# Designing a minibinder against a SnoaL-like protein

The target is a SnoaL-like protein from Cyclobacteriaceae, possibly one domain of a longer chain. Its binding site combines helices, strands and loops, with hydrophobic side chains among polar and charged ones.

Target sequence: MLKTQLSTILFVLLLSFTAKGQIESNIINAAHAYARAQINSDVEAILNFTHPGLIEQAGGREEMKKTWQKIYDNQQSKGIRLQEFRVKEPIQHTRSSGEIHALVPVVTTSKVPGGQLITETNLIAVSEEGNDRWYFLETTSIDERNVTKVLEKWDGSLILPFKKAPVFKEDKK

Starting binder, 73 residues: KKKKKKKKEEKKKMIMAAAIILLLMPGLQYIIDYYMGRDDDDDDDDDDDDDIEMKLIYKAPKKVLKEWLDDDD

Predicted structure:
Amino acid sequence: MLKTQLSTILFVLLLSFTAKGQIESNIINAAHAYARAQINSDVEAILNFTHPGLIEQAGGREEMKKTWQKIYDNQQSKGIRLQEFRVKEPIQHTRSSGEIHALVPVVTTSKVPGGQLITETNLIAVSEEGNDRWYFLETTSIDERNVTKVLEKWDGSLILPFKKAPVFKEDKK
Amino acid sequence: KKKKKKKKEEKKKMIMAAAIILLLMPGLQYIIDYYMGRDDDDDDDDDDDDDIEMKLIYKAPKKVLKEWLDDDD
């Protein structure tokens, strides 16, 4: 009896560890896929990672694709290009009402005239019903006052980090 | 006439999409702030976009939006 109880406790601990690691791996893998979509300017993939409410608010998928391309082309004509989109750890995540919400730290590097603009920020990741469909938002313009206008089910159990000013790295070499 | 009004409505949709894309395109807001958007000549002259919900989403200065979205009037 005592040996069986000990084995059961160890087995439950192993299962709990594996399940927690799987959720974090799913979030990080989705974030890497999102980062790749961003680096490649793969608008279809980016929109697949975009909250449906935002797409509708923007006037639909076709309107977003057209406008994205115009902004991208304008930046390219000025020598501005996303160079790096790095997903960092640790992530924070919570479960509430059948959803998973996560904060994913990221570092983005953009080529700009004269150098690079380096930004440390966070993504919000949301999974509906705990499935493998993920939506991402960049949080530079999001704070506790407006986050629920974008994500209605945000419950405040994750704390949005303080915003960091970007760093400009001059081209010297 | 109707063609002109339809073109205005389409331009409003593109402006809304641009505002939302600021939440999606990495580094875009900072690029605007550091390379495009420090222009202080812009007043709040856009009275046609009095949507309170848009004020909860960071929006680009009018000059930047015109540069991005200018398709020939």
């Amino acid at each position: 009896m005592l040996k069986t109880q000990l084995s059961t406790i160890l087995f439950v601990l192993l299962l709990s560890f594996t399940a927690k690691g799987q959720i974090e791996s799913n979030i990080i893998n989705a974030a890497h896929a999102y980062a790749r979509a961003q680096i490649n300017s793969d608008v279809e993939a980016i929109l697949n990672f975009t909250h449906p409410g935002l797409i509708e608010q923007a006037g639909g998928r076709e309107e977003m694709k057209k406008t994205w391309q115009k902004i991208y082309d304008n930046q390219q004509s000025k020598g501005i290009r996303l160079q790096e989109f790095r997903v960092k750890e640790p992530i924070q995540h919570t479960r509430s009402s059948g959803e998973i919400h996560a904060l994913v730290p990221v570092v983005t590097t953009s080529k700009v005239p004269g150098g690079q603009l380096i930004t440390e920020t966070n993504l919000i990741a949301v999974s509906e019903e705990g499935n493998d469909r993920w939506y991402f938002l960049e949080t530079t313009s999001i704070d506790e006052r407006n986050v629920t206008k974008v994500l209605e089910k945000w419950d405040g159990s994750l704390i949005l980090p303080f915003k960091k000013a970007p760093v400009f790295k001059e081209d010297k070499k | 006439k109707k063609k002109k009004k339809k073109k205005k409505e389409e331009k409003k949709k593109m402006i809304m999409a641009a505002a939302i894309i600021l939440l999606l395109m990495p580094g875009l807001q900072y690029i605007i702030d550091y390379y495009m958007g420090r222009d202080d000549d812009d007043d709040d002259d856009d009275d046609d976009d009095d949507d309170i919900e848009m004020k909860l989403i960071y929006k680009a200065p009018k000059k930047v939006l015109k540069e991005w979205l200018d398709d020939d009037d």

Every structure and outcome here comes from computational prediction, and no binding was measured. Each step substitutes binder residues in the template, meaning the best design so far, and is judged against it.

## Helix 3 and the central contacts

Step 1. Binder Trp68, in helix 3, packs against target Ile71 and Asn74. Does predicted binding go down after Trp68→His?

Result: No, it goes up, and this variant becomes the template. His68 lies against target Gln57 instead and hydrogen-bonds to it, while binder Glu53 gains a salt bridge to target Lys70. The smaller, more polar ring may let helix 3 settle differently.

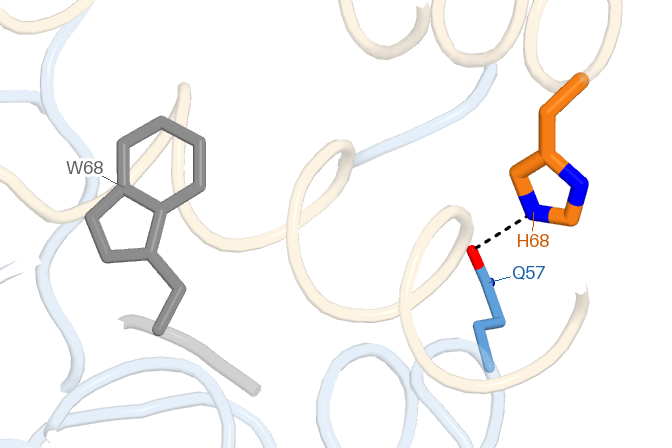
Trp68→His beside target Gln57, with the old binder laid onto the new pose; in close-ups the old side chain is gray, the new one orange and target residues blue. Throughout, dashed lines are the polar contacts of just the one model drawn; a bond that most other predictions lack is treated as absent in the text.

Step 2. Binder Ile31, in helix 2, rests on target Ile80. What does Ile31→Ser do to the interaction?

Result: It loosens the modelled interaction greatly, so Ile31 stays. The variant cannot be placed on the target with confidence. Small, polar serine probably leaves an important hydrophobic contact unfilled.

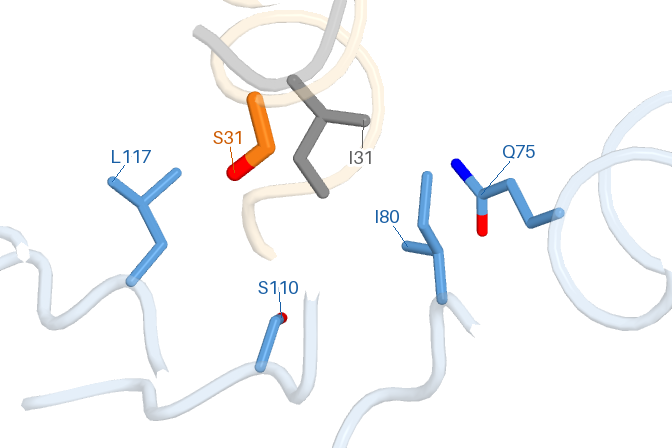
Ile31→Ser laid onto the earlier design's pose, with target Gln75, Ile80, Ser110 and Leu117.

Step 3. Binder Leu24, in helix 1, packs against target Thr50 and Trp68 and makes a backbone hydrogen bond to Gln38. Binder Tyr35, in helix 2, touches target Ile80, Val112 and Pro113. Is Leu24→Arg/Tyr35→Leu likely to gain or lose affinity?

Result: It is predicted to lose affinity and is set aside. Arg24 keeps its Thr50 and Gln38 contacts and adds target Tyr34 and Leu137, but leaves Trp68. Leu35 lies on target Lys78 and Ile80. A charge in largely hydrophobic surroundings may be costly, though this step cannot separate the two substitutions.

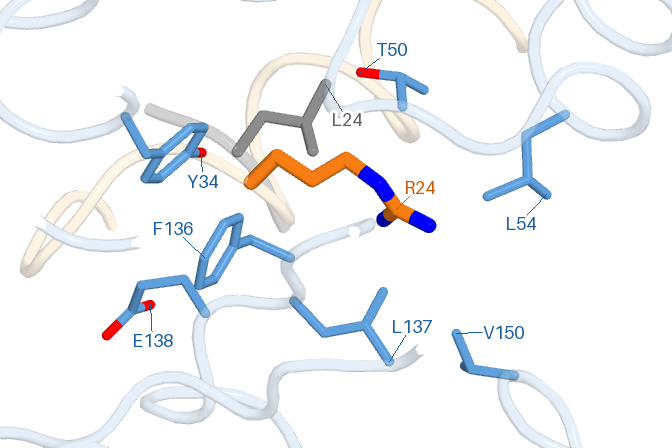
Leu24→Arg with target Tyr34, Thr50, Leu54, Phe136, Leu137, Glu138 and Val150.

## Helix 1 and the C-terminal region

Step 4. Binder Lys5, early in helix 1, has no lasting contact with the target. How does Lys5→Glu change affinity?

Result: Predicted affinity is about the same, and the template stands. Glu5 is also clear of the target, which probably explains why reversing the charge matters so little.

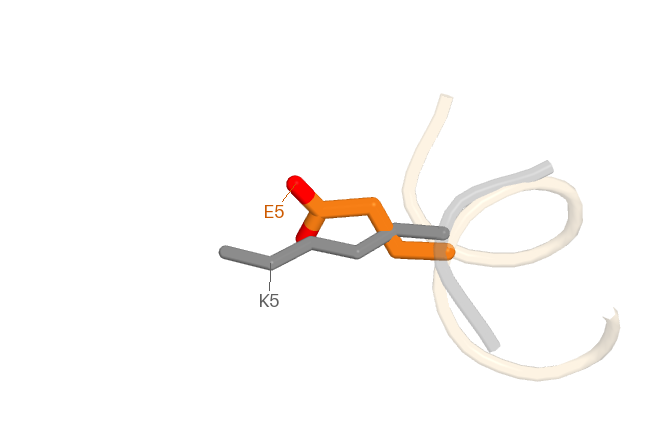
Lys5→Glu, with no target residue near enough to draw.

Step 5. Binder Met16, in helix 1, only grazes target Gln57 and Ala58, while binder Asp71, in the final loop, makes no steady contact. Does Met16→Lys/Asp71→Gly weaken or strengthen the association?

Result: It strengthens the predicted association, and both substitutions enter the template. Lys16 still only grazes the same residues, but Gly71 forms a backbone hydrogen bond to target Lys149. Binder Ile57 and Leu69 gain packing on target Asn74 and Ser141, respectively. Glycine's flexibility may help the tail settle, and lysine may suit an exposed edge, but neither can be credited alone.

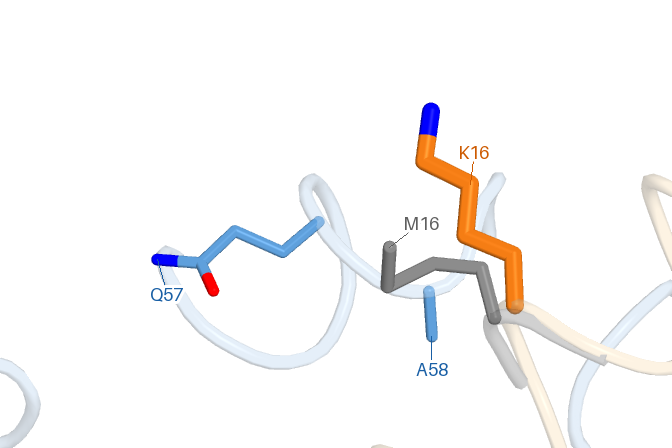
Met16→Lys beside target Gln57 and Ala58.

Step 6. Binder Ile57, in helix 3, packs against target Ile71 and Asn74. Is Ile57→Val expected to improve, impair or maintain binding?

Result: It is expected to impair binding, so Ile57 is kept. Valine holds on to Ile71 but no longer reaches Asn74, suggesting that isoleucine's extra carbon helps fill the space against this target helix.

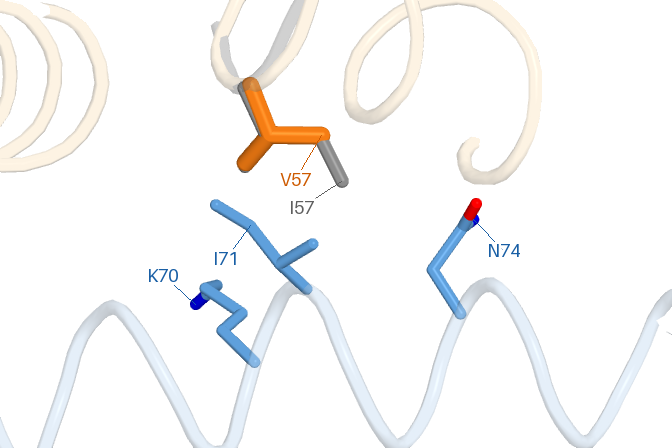
Ile57→Val with target Lys70, Ile71 and Asn74.

Step 7. Binder Lys16 brushes target Gln57 and Ala58. Does predicted binding go down after Lys16→Arg?

Result: No, it stays about level, and Lys16 remains. Arginine packs on both residues and hydrogen-bonds to the Gln57 backbone. At the edge of the interface, such a bond may do little more than replace one with water.

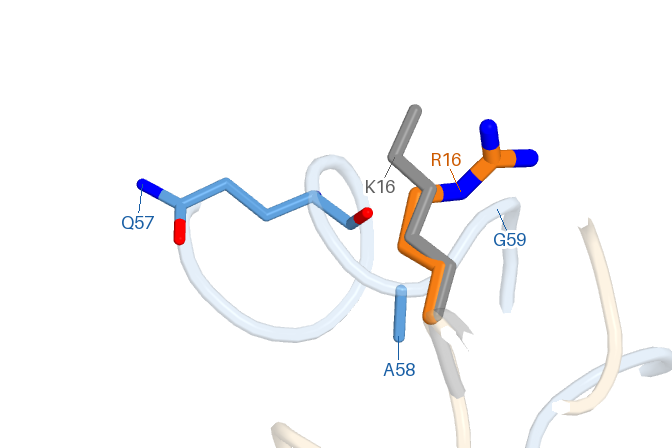
Lys16→Arg near target Gln57, Ala58 and Gly59.

## The end of helix 2 and the length of helix 3

Step 8. Binder Tyr35 now lies against target Lys78 and Ile80. What does Tyr35→Leu do to the interaction on its own?

Result: It tightens the modelled interaction and is carried forward. Leucine keeps both contacts, and neighbouring binder Tyr34 gains packing on target Val112, so the smaller side chain may let helix 2 fit more closely. This points to Arg24 as the likely liability in step 3, although the template differed then.

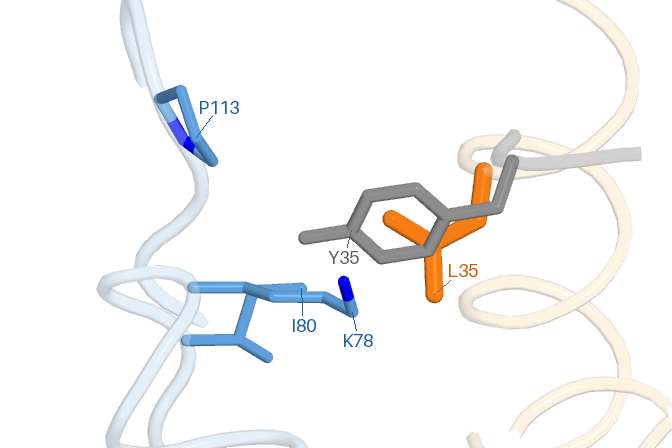
Tyr35→Leu with target Lys78, Ile80 and Pro113.

Step 9. Binder Lys55, in helix 3, has no steady partner on the target. Is Lys55→Leu likely to gain or lose affinity?

Result: Neither; predicted affinity roughly holds, and the substitution is not adopted. Leucine finds no partner either, so the added hydrophobic surface apparently has nothing to cover.

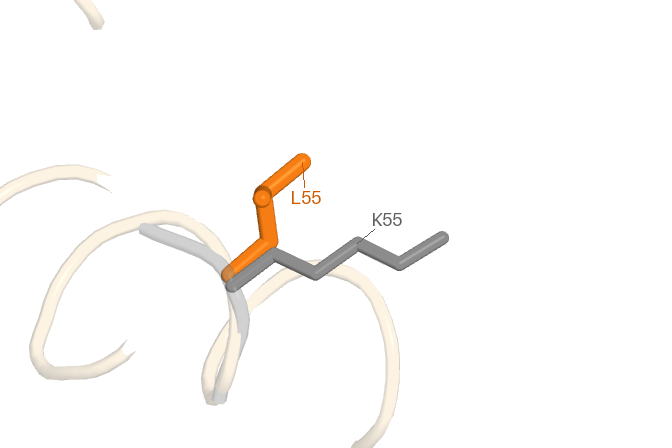
Lys55→Leu, with no target residue within drawing range.

Step 10. Binder His68 now makes a backbone hydrogen bond to target Lys149. How does His68→Met change affinity?

Result: It lowers predicted affinity sharply, so His68 stays. Met68 only skims target Gln57 and Lys149. Further back, binder Asp50 and Met54 lose target Lys78, and binder Ile57 loses target Lys70. Methionine has the same backbone groups as histidine, so the cause may be a shift of helix 3 in this particular sequence.

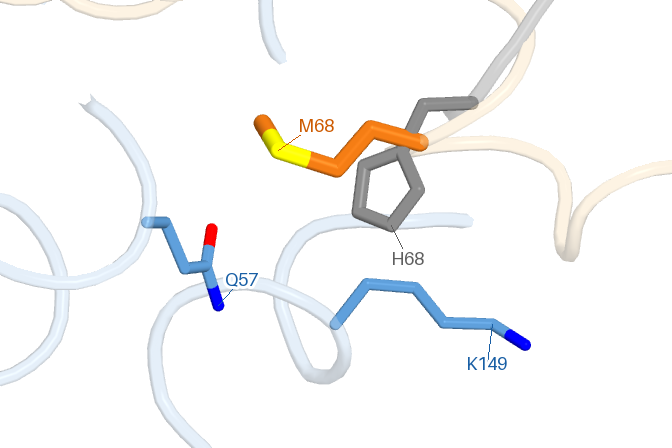
His68→Met beside target Gln57 and Lys149.

Step 11. Binder Glu53, in helix 3, packs against target Lys70 and forms a salt bridge with it. Does Glu53→Met weaken or strengthen the association?

Result: It does neither in the prediction, and Glu53 is retained. Methionine gives up the salt bridge but still packs on Lys70. Contact with the lysine's hydrocarbon stem may be enough here.

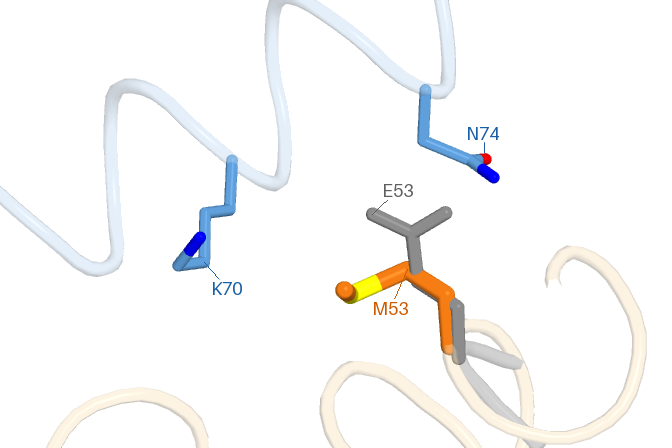
Glu53→Met with target Lys70 and Asn74.

## Contacts across the three helices

Step 12. Binder Leu28, in helix 2, lightly touches target Gln75. Binder Leu69, in helix 3, packs on target Ser141 and Asn146 and makes a backbone hydrogen bond to Lys149. Is Leu28→His/Leu69→Ser expected to improve, impair or maintain binding?

Result: It is expected to impair binding, and both leucines stay. His28 hydrogen-bonds to target Glu138, Thr140 and Ser141, but Ser69 has no steady contact, and binder Leu23 loses target Ile142 and Val150. Lost packing may outweigh the new polar bonds, though neither substitution is tested alone.

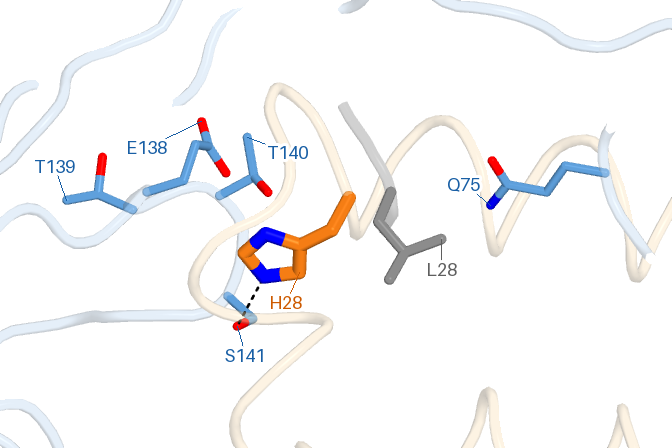
Leu28→His with target Gln75, Glu138, Thr139, Thr140 and Ser141.

Step 13. Binder Pro61, in helix 3, makes no steady target contact, and binder His68 has its backbone bond to target Lys149. Does predicted binding go down after Pro61→Ala/His68→Met?

Result: No, it stays about level, and the template is unchanged. Ala61 makes no steady contact, and Met68 again only skims target Gln57 and Lys149. Since His68→Met alone fares much worse, Ala61 appears to compensate, perhaps by letting the helix adjust once its proline is gone. The contacts do not settle the reason.

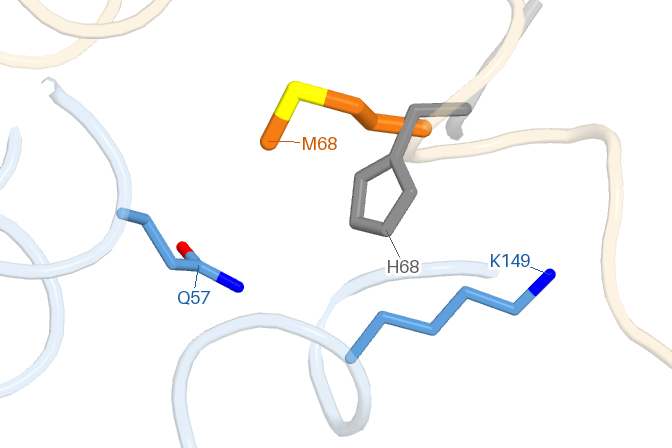
His68→Met, from the paired variant, near target Gln57 and Lys149.

Step 14. Binder Ile20, in helix 1, packs against target Leu54, Gln57 and Ala58. What does Ile20→Val do to the interaction?

Result: It loosens the modelled interaction greatly, so Ile20 is kept. Valine retains Leu54 and Ala58 but trades Gln57 for target Met64, and binder helix 3 loses contacts with target Lys70 and Lys78. The shorter side chain may seat helix 1 differently, with effects that spread across the interface.

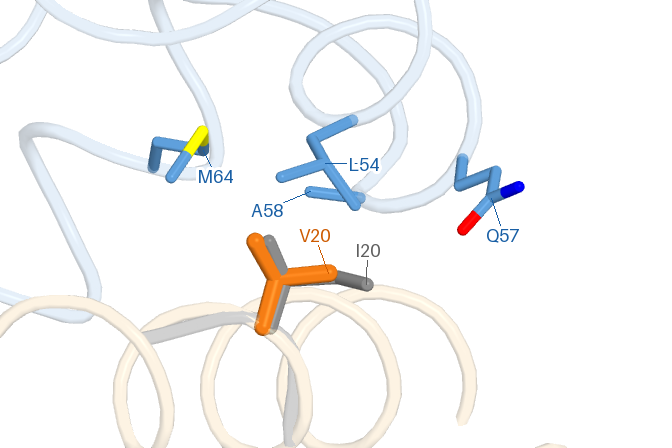
Ile20→Val among target Leu54, Gln57, Ala58 and Met64.

Step 15. Binder Arg38, in helix 2, has no lasting target contact. Is Arg38→Gln likely to gain or lose affinity?

Result: Neither; predicted affinity is about the same, and Arg38 stays. Glutamine makes no steady contact either, so the charge here seems to matter little.

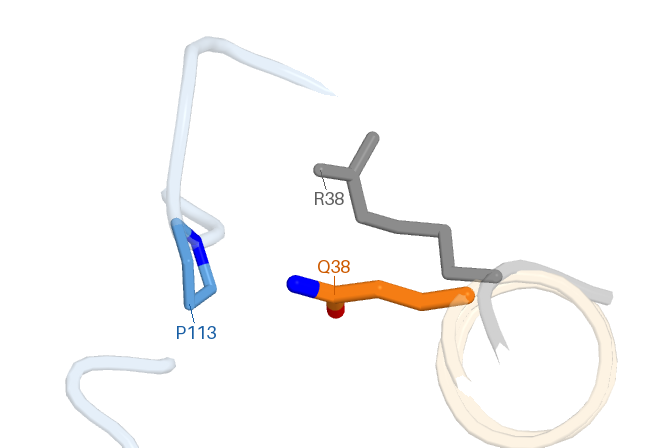
Arg38→Gln near target Pro113.

## The whole interface

The best design is the template from step 8, carrying Met16→Lys/Tyr35→Leu/Trp68→His/Asp71→Gly. It is predicted to bind far better than the starting design, with a confidently modelled interface.

Final binder: KKKKKKKKEEKKKMIKAAAIILLLMPGLQYIIDYLMGRDDDDDDDDDDDDDIEMKLIYKAPKKVLKEHLDGDD

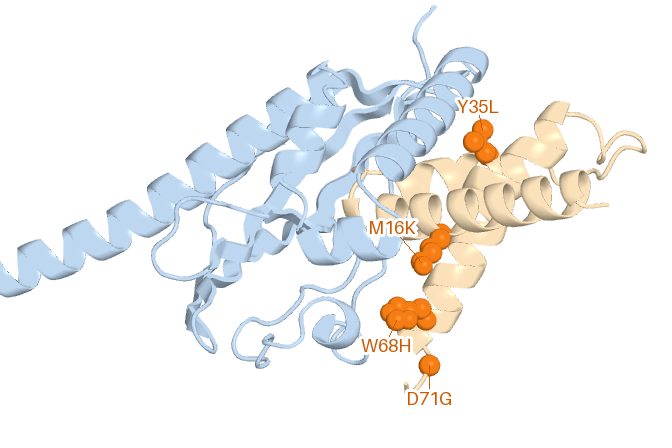
The final complex, with the target pale blue, the binder pale orange and the side chains that differ from the start as orange spheres.

The predictions favor well-fitted hydrophobic side chains: binder Ile20 against target Leu54, Gln57 and Ala58, binder Ile31 and Leu35 against target Ile80, and binder Ile57 against target Lys70, Ile71 and Asn74. Binder Leu24 probably belongs with them, on target Thr50 and Trp68. Binder Ile21, Leu23, Met25, Pro26, Tyr30 and Tyr34 extend the modelled packing, but are never varied.

Near the binder's C-terminus, the predictions favor His68, Leu69 and Gly71, whose backbones hydrogen-bond to target Lys149, though the evidence for the last two comes only from paired substitutions. Binder positions 5, 38 and 55 tolerate the changes tried, position 16 accepts lysine or arginine, and position 53 does not appear to need its salt bridge.

The predictions argue against shortening binder Ile20 or Ile57 to valine, placing serine at 31, or placing methionine at 68 while Pro61 remains. Arginine at 24 and trading packing for hydrogen bonds are probably also best avoided.